# Designing an antibody Fv against the transposase IS110-like N-terminal domain-containing protein of Sphaerochaeta halotolerans

Target (residues unprefixed): MGNKQREEKIEQLSVGVDLHKSNFTVCVMREDGELLQEEMYRTTDQGYCSFVQRMHGWEEELGCSVALAVETTGNARFFKNWMEGEGFPVVVVNTNKSKVISQSTKKNDRGNA

Starting Fv (heavy H: and light L:, each numbered sequentially): VH: QVQLQESGAELVRPGASVKLSCKASGYTFTNGAMNWVKQRPGQGLEWIGNIFPGDGNANYNQKFKDKATLTVDKSSNTAYIQLSSPTSEDSAVYYCTRVVRPGEYWGQGTTLTVSA VL: DIQLTQSPALMSASPGEKVTMTCSASSSVPAVYWYQQKPRSSPKPWIYLTSNLASGVPARFSGSGSGTSYSLTISSMEAEDAATYYCQQRLDLPLTFGGGTKLELK

Backbone model:
């Protein structure tokens, strides 16, 4: 009956957001890299509100915390401000760096698989 | 059980820098943002800014950019607001607040009085 | 900055009356958040994302609206509802609150 688990640890879900003019796609991943789901929302006030509600649902249902990542695009700054205003941490990913990482990942997957 | 415990009331002279604290418990401190809100006596609410304890990044209301500095100490789960060069305009109740989904929690408030 | 204008600044209602107060935004927002504050107490989260009641909020409360026009309604006033109510927007930094509506028991 040891007290070796002194820190309460809540799993963080990583949610990647791909912003486009008419819609955005979210990719929800567990800490171990497992893809839980992909969802699509309209790029409208109601779509964003639905996404905020959905994130609340994930935190409640799964007992987790949500962290967001979004590519540097036209609306990324506005998205970051709002989601941070709602209390969700947002990392804006550099588009040029993302392209390099994506190309590198594709080559590695083919070569190393 | 989520709790935000703020430091006790402060009485300071004008110009003497002051640092108020907000100790968090009952959730993972590094998730989400801690917000700070000012309320002058008999007045409404003003958002000062917020800070994300995970990386220390802060956003400030431009009105308070030269007045307030937000910091965190992850080892003690404590958020701080430091007020530089206080004047009577800074006499107010200061709240720390944050969302821990699905709830939102507010500290009890710290009364700051700046008196000559 | 997005300004929120609450109306009326002061109102009173007798027990059982329907109460409606408004929050008007200077530009369109997707949602507002409501707080109840009583004297010598911190604000209490009351309604989030326009229409969702916070935990413990009586069902006689409701929120509605869109765009620039939002409201908080009490279907039947009770003495304990006397308080000041604030709305907030979270779309754009700085986060801003309305000036408040003080609701008194008549």
């Amino acid at each position: 009956m040891g007290n070796k688990q002194r820190e309460e640890k809540i799993e963080q879900l990583s949610v990647g957001v791909d912003l486009h003019k008419s819609n955005f796609t979210v990719c929800v991943m567990r800490e171990d890299g497992e893809l839980l789901q992909e969802e699509m929302y309209r790029t409208t006030d109601q779509g964003y509100c639905s996404f905020v509600q959905r994130m609340h649902g994930w935190e409640e249902e799964l007992g987790c915390s949500v962290a967001l990542a979004v590519e540097t695009t036209g609306n990324a700054r506005f998205f970051k401000n709002w989601m941070e205003g709602e209390g969700f941490p947002v990392v804006v990913v550099n588009t040029n760096k993302s392209k390099v990482i994506s190309q590198s990942t594709k080559k590695n997957d083919r070569g190393n698989a | 059980q989520v709790q935000l415990q703020e430091s006790g009331a402060e009485l300071v002279r004008p110009g003497a820098s002051v640092k108020l604290s907000c100790k968090a418990s009952g959730y993972t401190f590094t998730n989400g943002a801690m917000n700070w809100v000012k309320q002058r006596p008999g007045q409404g609410l003003e958002w000062i800014g917020n800070i994300f304890p995970g990386d220390g990044n802060a956003n400030y209301n431009q009105k308070f950019k030269d007045k307030a500095t937000l910091t965190v100490d992850k080892s003690s789960n404590t958020a701080y607001i430091q007020l530089s060069s206080p004047t009577s305009e800074d006499s107010a109740v200061y709240y720390c607040t944050r969302v821990v989904r699905p709830g939102e929690y507010w500290g009890q408030g710290t009364t700051l009085t700046v008196s000559a | 900055d997005i300004q929120l204008t609450q109306s009326p600044a002061l109102m009173s209602a007798s027990p059982g009356e329907k109460v409606t107060m408004t929050c008007s935004a200077s530009s369109s927002v997707p949602a507002v958040y409501w707080y109840q504050q009583k004297p010598r107490s911190s604000p209490k989260p009351w309604i989030y994302l326009t229409s969702n009641l916070a935990s413990g909020v009586p069902a006689r409360f409701s929120g509605s609206g869109s765009g620039t026009s939002y409201s908080l309604t009490i279907s039947s006033m009770e003495a304990e509802d006397a308080a000041t109510y604030y709305c907030q927007q979270r779309l754009d930094l700085p986060l801003t609150f309305g000036g408040g509506t003080k609701l008194e028991l008549k």

All structures and outcomes here are computed predictions, with no lab measurement behind them.

## H:Val100 to Leu and L:Leu93 to Arg

Problem: If we introduce these mutations, should we expect the binder to improve?

Solution: Yes, improvement is expected. In CDR-L3, L:Leu93 only grazes Asn81, whereas arginine hydrogen-bonds to it. Neither residue at H:100, in CDR-H3, makes steady contact. The new bond is a plausible cause, though the mutations are not separated. This candidate becomes the parent, the design on which further mutations are made.

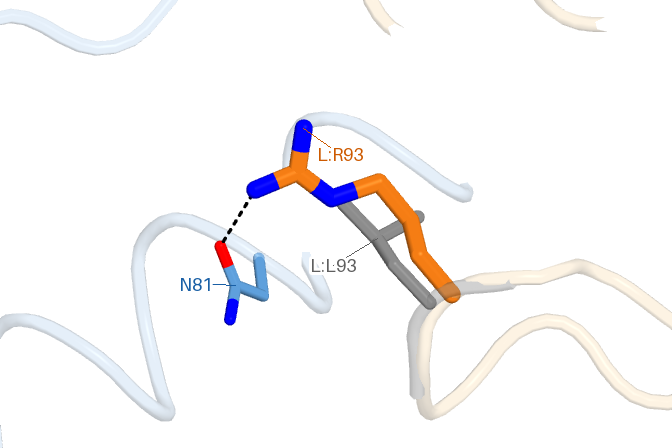
L:Leu93 to Arg beside Asn81, with the old side chain gray, the new one orange and the target blue. Only one of the repeated predictions is pictured each time, with dashes for its possible hydrogen bonds; only those that persist from model to model count as bonds in the text.

## H:Arg101 to Asn and L:Arg90 to Tyr

Problem: How does this pair alter the way the binder recognises the target?

Solution: Predicted recognition worsens sharply. In the parent, H:Arg101 of CDR-H3 lies against Glu59 and Glu60, while L:Arg90 of CDR-L3 rests on Gly85 and forms a salt bridge with Glu86. The candidate cannot be placed reliably. Removing positive charge opposite these acidic helices may be responsible, but neither mutation can be singled out. The parent stays.

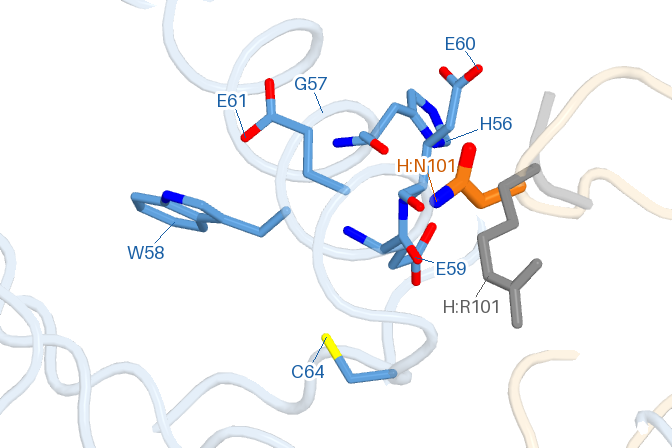
H:Arg101 to Asn, overlaid on the parent's pose near His56, Glu59 and Glu60.

## H:Phe52 to Thr and H:Arg101 to Glu

Problem: Determine whether binding rises after these mutations.

Solution: No, predicted binding falls steeply. H:Phe52, in CDR-H2, covers Glu84, Phe88 and Pro89, a surface that threonine is probably too small to span. Glutamate at H:101 would also face the like charges of Glu59 and Glu60. With no dependable pose, either explanation remains possible, and both mutations are dropped.

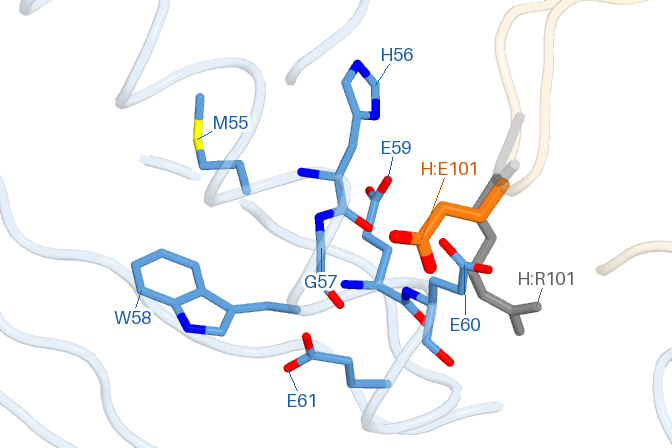
H:Arg101 to Glu, overlaid on the parent's pose near His56, Glu59 and Glu60.

## H:Arg101 to Lys and L:Arg90 to Leu

Problem: Should we expect a better binder with these substitutions?

Solution: No, expect a large decline. Lysine preserves the positive charge beside Glu59 and Glu60, but leucine cannot replace the salt bridge from L:Arg90 to Glu86. The candidate's position on the target is uncertain. Both pairs that remove L:Arg90 fare badly, which suggests that it matters, although both also change H:101. The parent is kept.

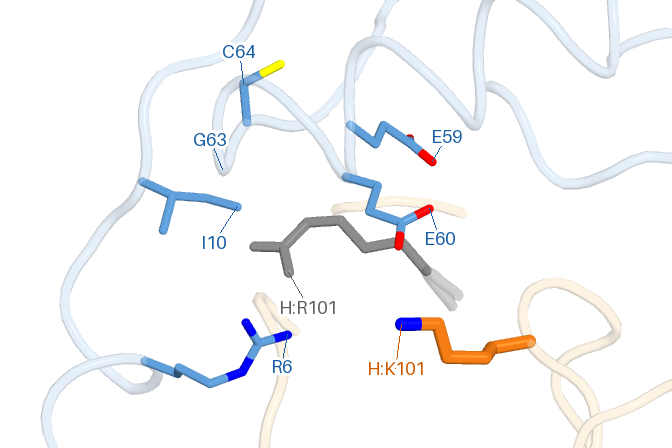
H:Arg101 to Lys, overlaid on the parent's pose near Glu59, Glu60 and Cys64.

## H:Gly26 to Pro and H:Asn59 to Asp

Problem: What do these mutations do to recognition of the target?

Solution: Recognition is predicted to become much worse. H:Gly26, in CDR-H1, has no lasting contact, and H:Asn59, in CDR-H2, only brushes Glu84, so lost contacts hardly explain why no credible pose emerges. Proline might strain the loop, or aspartate might repel Glu84. Neither is carried forward.

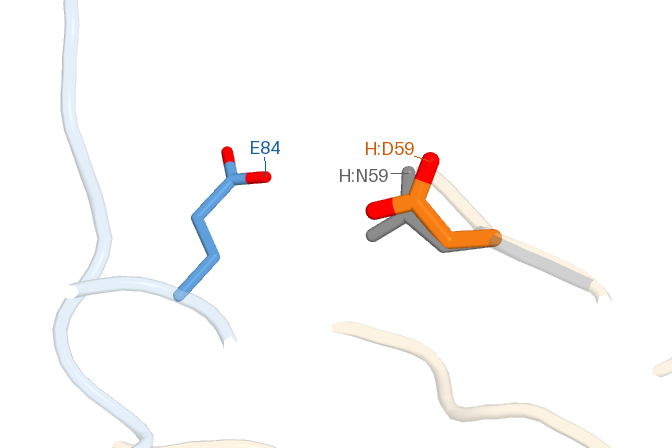
H:Asn59 to Asp, overlaid on the parent's pose beside Glu84.

## L:Tyr33 to Leu

Problem: Determine whether this mutation raises binding.

Solution: No, computed binding drops greatly. L:Tyr33, in CDR-L1, lays its ring against Glu86 and hydrogen-bonds to it. Leucine has neither ring nor hydroxyl, and the candidate finds no settled placement. Because the mutation comes alone, the loss belongs to this position, probably to its hold on Glu86. Tyrosine stays.

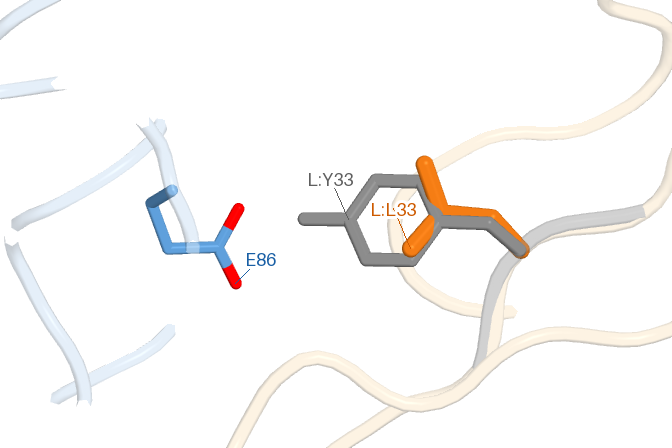
L:Tyr33 to Leu, overlaid on the parent's pose beside Glu86.

## H:Asn59 to Tyr and L:Leu91 to Asp

Problem: If we make both changes, should the binder improve?

Solution: No, a steep decline is expected. L:Leu91, in CDR-L3, nestles against Phe78 and Trp82, an aromatic patch where a charged aspartate would be costly to bury. Tyrosine adds bulk at H:59, which scarcely reaches Glu84 in the parent. The pose becomes unreliable, either mutation could be responsible, and the parent stands.

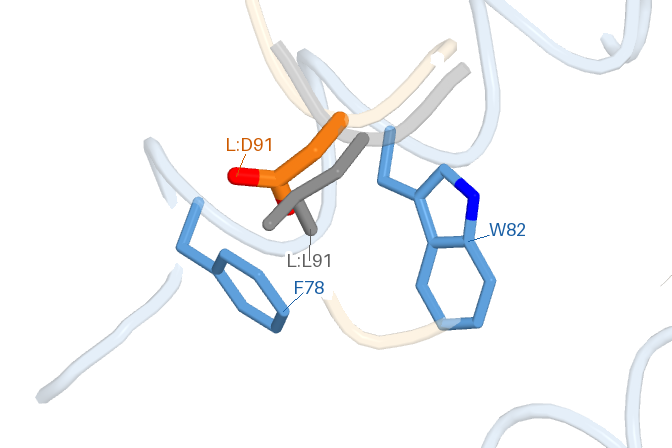
L:Leu91 to Asp beside Phe78 and Trp82.

## H:Asn31 to Gly

Problem: How does this mutation affect the way the binder recognises the target?

Solution: Predicted recognition improves. H:Asn31, in CDR-H1, touches and hydrogen-bonds to Ser65 on a target strand, while glycine only skims Ser65, Val66 and Pro89. In exchange, H:Ala33 settles against Gly87 and forms a backbone-to-backbone hydrogen bond with it. Removing the side chain seems to let the loop fit more closely. This candidate becomes the parent.

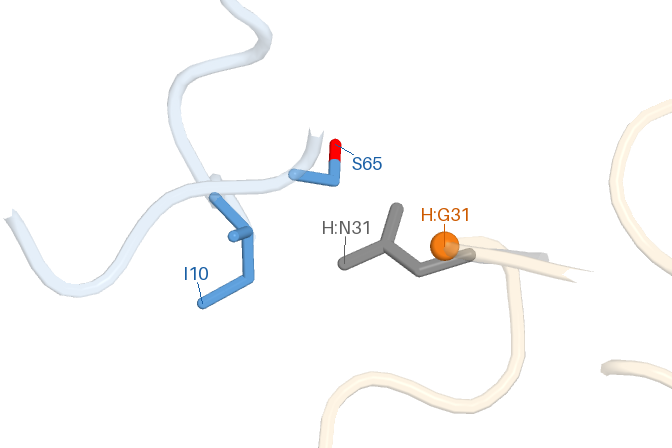
H:Asn31 to Gly near Ile10 and Ser65.

## H:Phe52 to Trp

Problem: Determine whether binding rises with this substitution.

Solution: No, it falls in the prediction. Tryptophan covers the same Glu84, Gly87, Phe88 and Pro89 as phenylalanine, and L:Asp92 gains a hydrogen bond to Asn81. However, H:Ala33 loses its bond and packing with Gly87, and L:Arg90 no longer presses against Glu86. The larger ring may push its neighbours out of place. Phenylalanine is retained.

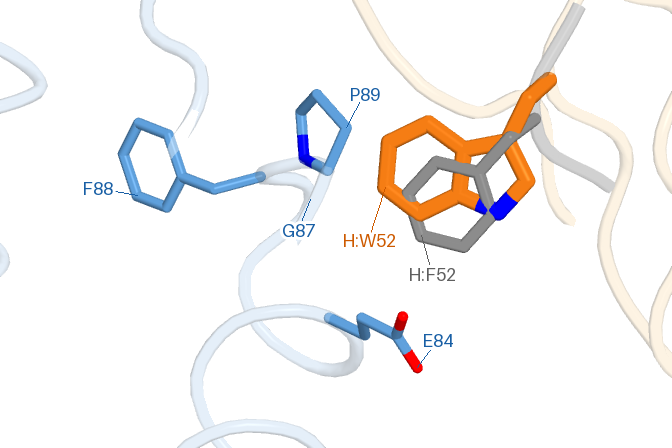
H:Phe52 to Trp against Glu84, Gly87, Phe88 and Pro89.

## H:Phe52 to Tyr and L:Pro30 to Leu

Problem: Should we expect improvement from this pair?

Solution: No, expect a severe decline. Tyrosine adds a hydroxyl to the ring that lies on Phe88 and Pro89. Leucine replaces the compact, rigid L:Pro30, which in CDR-L1 sits against Asp45 and Trp82. Either could spoil a close fit, but the candidate yields no trustworthy pose to show which. Both are discarded.

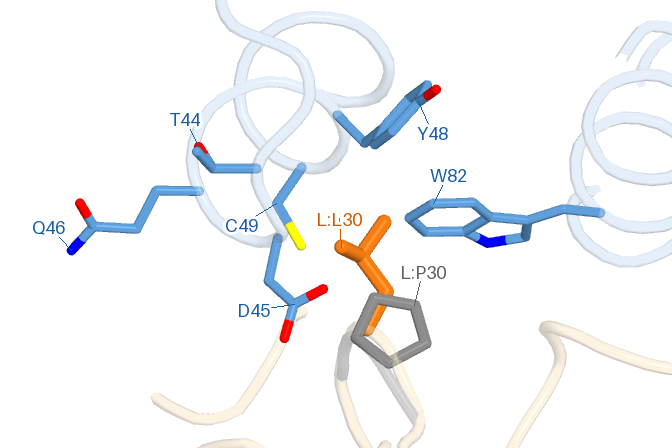
L:Pro30 to Leu, overlaid on the parent's pose near Asp45, Cys49 and Trp82.

## H:Leu100 to Val

Problem: How does this reversion alter recognition?

Solution: Predicted recognition is essentially unchanged. Leucine lightly touches His56 and Glu59, whereas valine packs against Gly87 and Phe88. Either aliphatic side chain appears adequate. This hints that L:Arg93 supplied the first candidate's gain, although the parent has changed since then. Leucine remains.

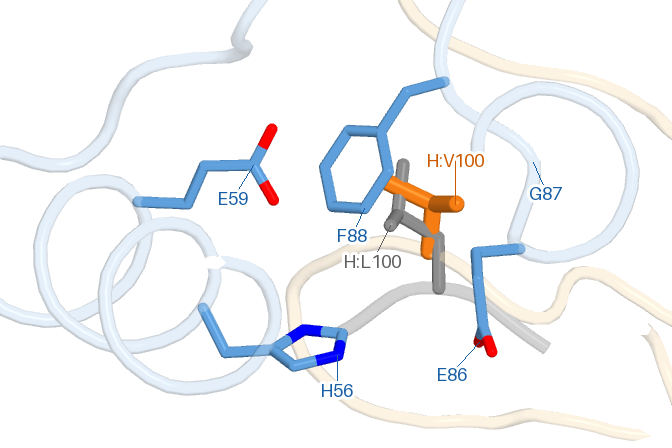
H:Leu100 to Val among His56, Glu59, Gly87 and Phe88.

## L:Leu91 to Ile and L:Asp92 to Ser

Problem: Determine whether these mutations strengthen binding.

Solution: No, modelled binding stays about flat. Isoleucine meets Phe78 and Trp82 just as leucine does, consistent with a patch that accepts similar hydrophobic shapes. Serine gives up the faint contact of L:Asp92 with Asn81, and L:Arg90 loses its packing on Glu86, with little net effect. The parent is unchanged.

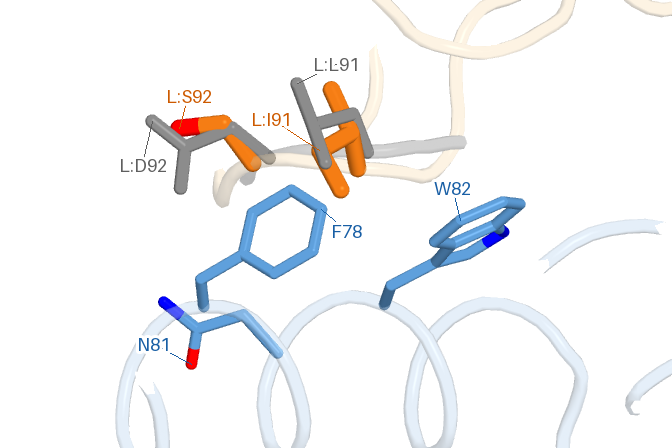
L:Leu91 to Ile and L:Asp92 to Ser beside Phe78, Asn81 and Trp82.

## H:Gly32 to Asn

Problem: If we introduce this mutation, should we expect the binder to improve?

Solution: Yes, improvement is expected. H:Gly32, in CDR-H1, makes only glancing contact with Gly87. Asparagine reaches Glu59 and hydrogen-bonds to it. Its amide is a natural donor to a carboxylate, which likely explains the gain. This candidate becomes the parent, now with glycine at H:31 and asparagine at H:32, the reverse of the starting order.

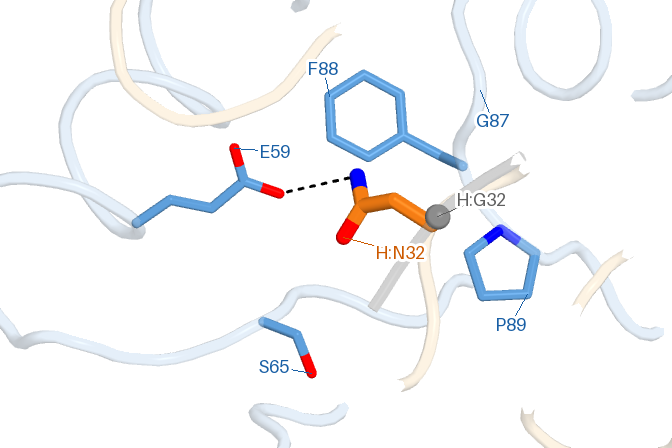
H:Gly32 to Asn near Glu59, Ser65 and Gly87.

## H:Phe52 to Val and L:Pro30 to Lys

Problem: How do these substitutions change recognition of the target?

Solution: Recognition is predicted to worsen greatly. Valine offers much less surface to the Gly87 to Pro89 loop than phenylalanine. Lysine could in principle pair with Asp45, but it sacrifices the proline ring that rests on Asp45 and Trp82. No convincing pose results, so the two effects cannot be told apart. The parent is kept.

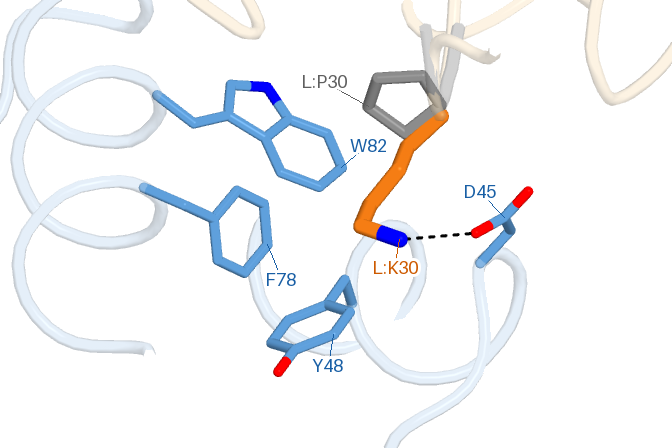
L:Pro30 to Lys near Asp45, Phe78 and Trp82.

## H:Tyr27 to Trp and H:Pro102 to Gly

Problem: Determine whether binding rises after this pair.

Solution: Yes, predicted binding rises. H:Tyr27, in CDR-H1, makes no consistent contact, but the larger tryptophan lies across Glu59, Gly63 and Cys64. In CDR-H3, glycine gives up proline's packing on Glu60 and just grazes His56 and Glu59. The backbone of H:Arg101 gains a hydrogen bond to Glu59, while H:Leu100 stops packing there. Added aromatic surface and a more flexible loop may both contribute. Both mutations enter the parent.

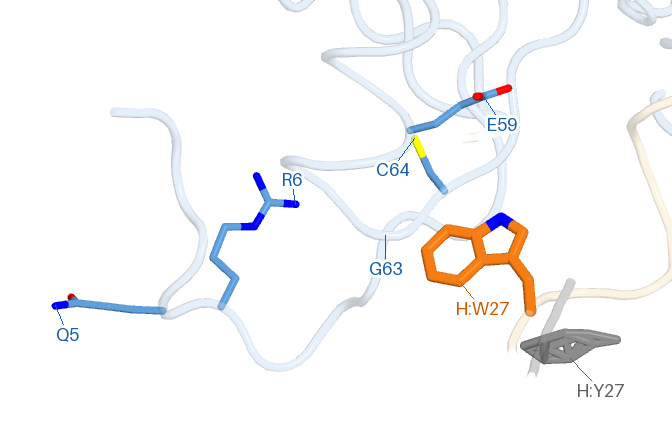
H:Tyr27 to Trp beside Glu59, Gly63 and Cys64.

## L:Tyr33 to Lys

Problem: Should we expect this mutation to give a better binder?

Solution: No, expect a decline. Despite its complementary charge, lysine holds no steady contact, so tyrosine's bond and packing with Glu86 vanish. L:Arg90 also loses its salt bridge to Glu86, gaining a hydrogen bond to the Gly85 backbone, and H:Trp27 picks up Ile10. Together with the leucine result, this suggests that tyrosine's ring and hydroxyl help organise the site. Tyrosine stays.

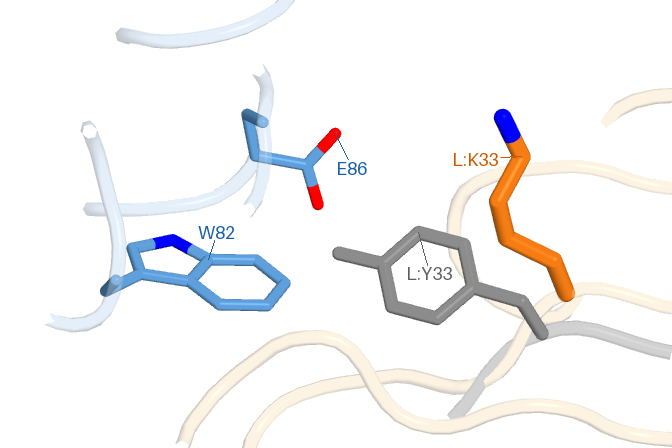
L:Tyr33 to Lys near Trp82 and Glu86.

## H:Arg101 to Ser

Problem: How does this mutation alter the way the binder recognises the target?

Solution: Recognition is about the same in the prediction. Serine keeps the backbone hydrogen bond to Glu59 and touches Glu60, but arginine's salt bridge to Glu60 and packing on Glu59 disappear. H:Trp27 also slips off Gly63. The arginine side chain thus seems dispensable in this parent, so the earlier declines involving H:101 may owe more to the accompanying mutations. The parent is retained.

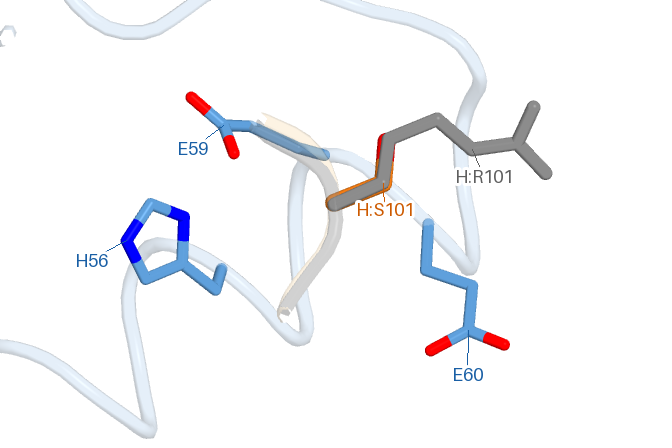
H:Arg101 to Ser near His56, Glu59 and Glu60.

## The final design

The best design overall carries H:Tyr27 to Trp, H:Asn31 to Gly, H:Gly32 to Asn, H:Val100 to Leu, H:Pro102 to Gly and L:Leu93 to Arg. It is predicted to be far better than the start, with a confidently modelled interface.

Final sequence: VH: QVQLQESGAELVRPGASVKLSCKASGWTFTGNAMNWVKQRPGQGLEWIGNIFPGDGNANYNQKFKDKATLTVDKSSNTAYIQLSSPTSEDSAVYYCTRVLRGGEYWGQGTTLTVSA VL: DIQLTQSPALMSASPGEKVTMTCSASSSVPAVYWYQQKPRSSPKPWIYLTSNLASGVPARFSGSGSGTSYSLTISSMEAEDAATYYCQQRLDRPLTFGGGTKLELK

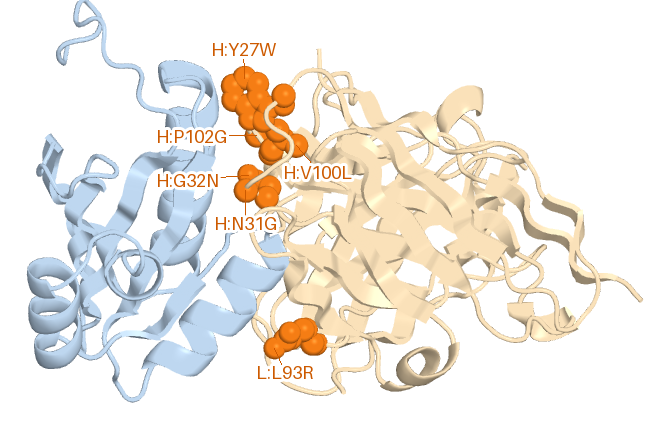
The whole final complex, with the target pale blue, the binder pale orange and side chains that differ from the start as orange spheres.

## What this target wants from a binder

Around Glu86, the predictions favor tyrosine at L:33 and, less directly, arginine at L:90. The aromatic patch of Phe78 and Trp82 suits leucine or isoleucine at L:91, with L:Pro30 alongside on Asp45 and Trp82. Asn81 takes a polar partner, which in the final model is L:Asp92 rather than L:Arg93. L:Leu49 on Cys49, Val52 and Gln53, and L:Leu95 on Gly85, add packing that goes untested.

On the heavy chain, the predictions favor phenylalanine at H:52 over Phe88 and Pro89, and glycine at H:31, which appears to let H:Ala33 bond to Gly87. Glu59 is well served by asparagine at H:32 and the backbone of H:101, with tryptophan at H:27 and glycine at H:102 favored as a pair. H:100 accepts leucine or valine, and H:101 arginine or serine.

The clearest things to avoid are leucine or lysine at L:33 and tryptophan at H:52. Other replacements of H:Phe52, changes to L:Arg90, L:Pro30 or H:Asn59, proline at H:26, and acidic residues at L:91 or H:101 are also disfavored, though only in paired mutations. Although this surface is acidic, the predictions favor close fit and well-placed hydrogen bonds over positive charge alone.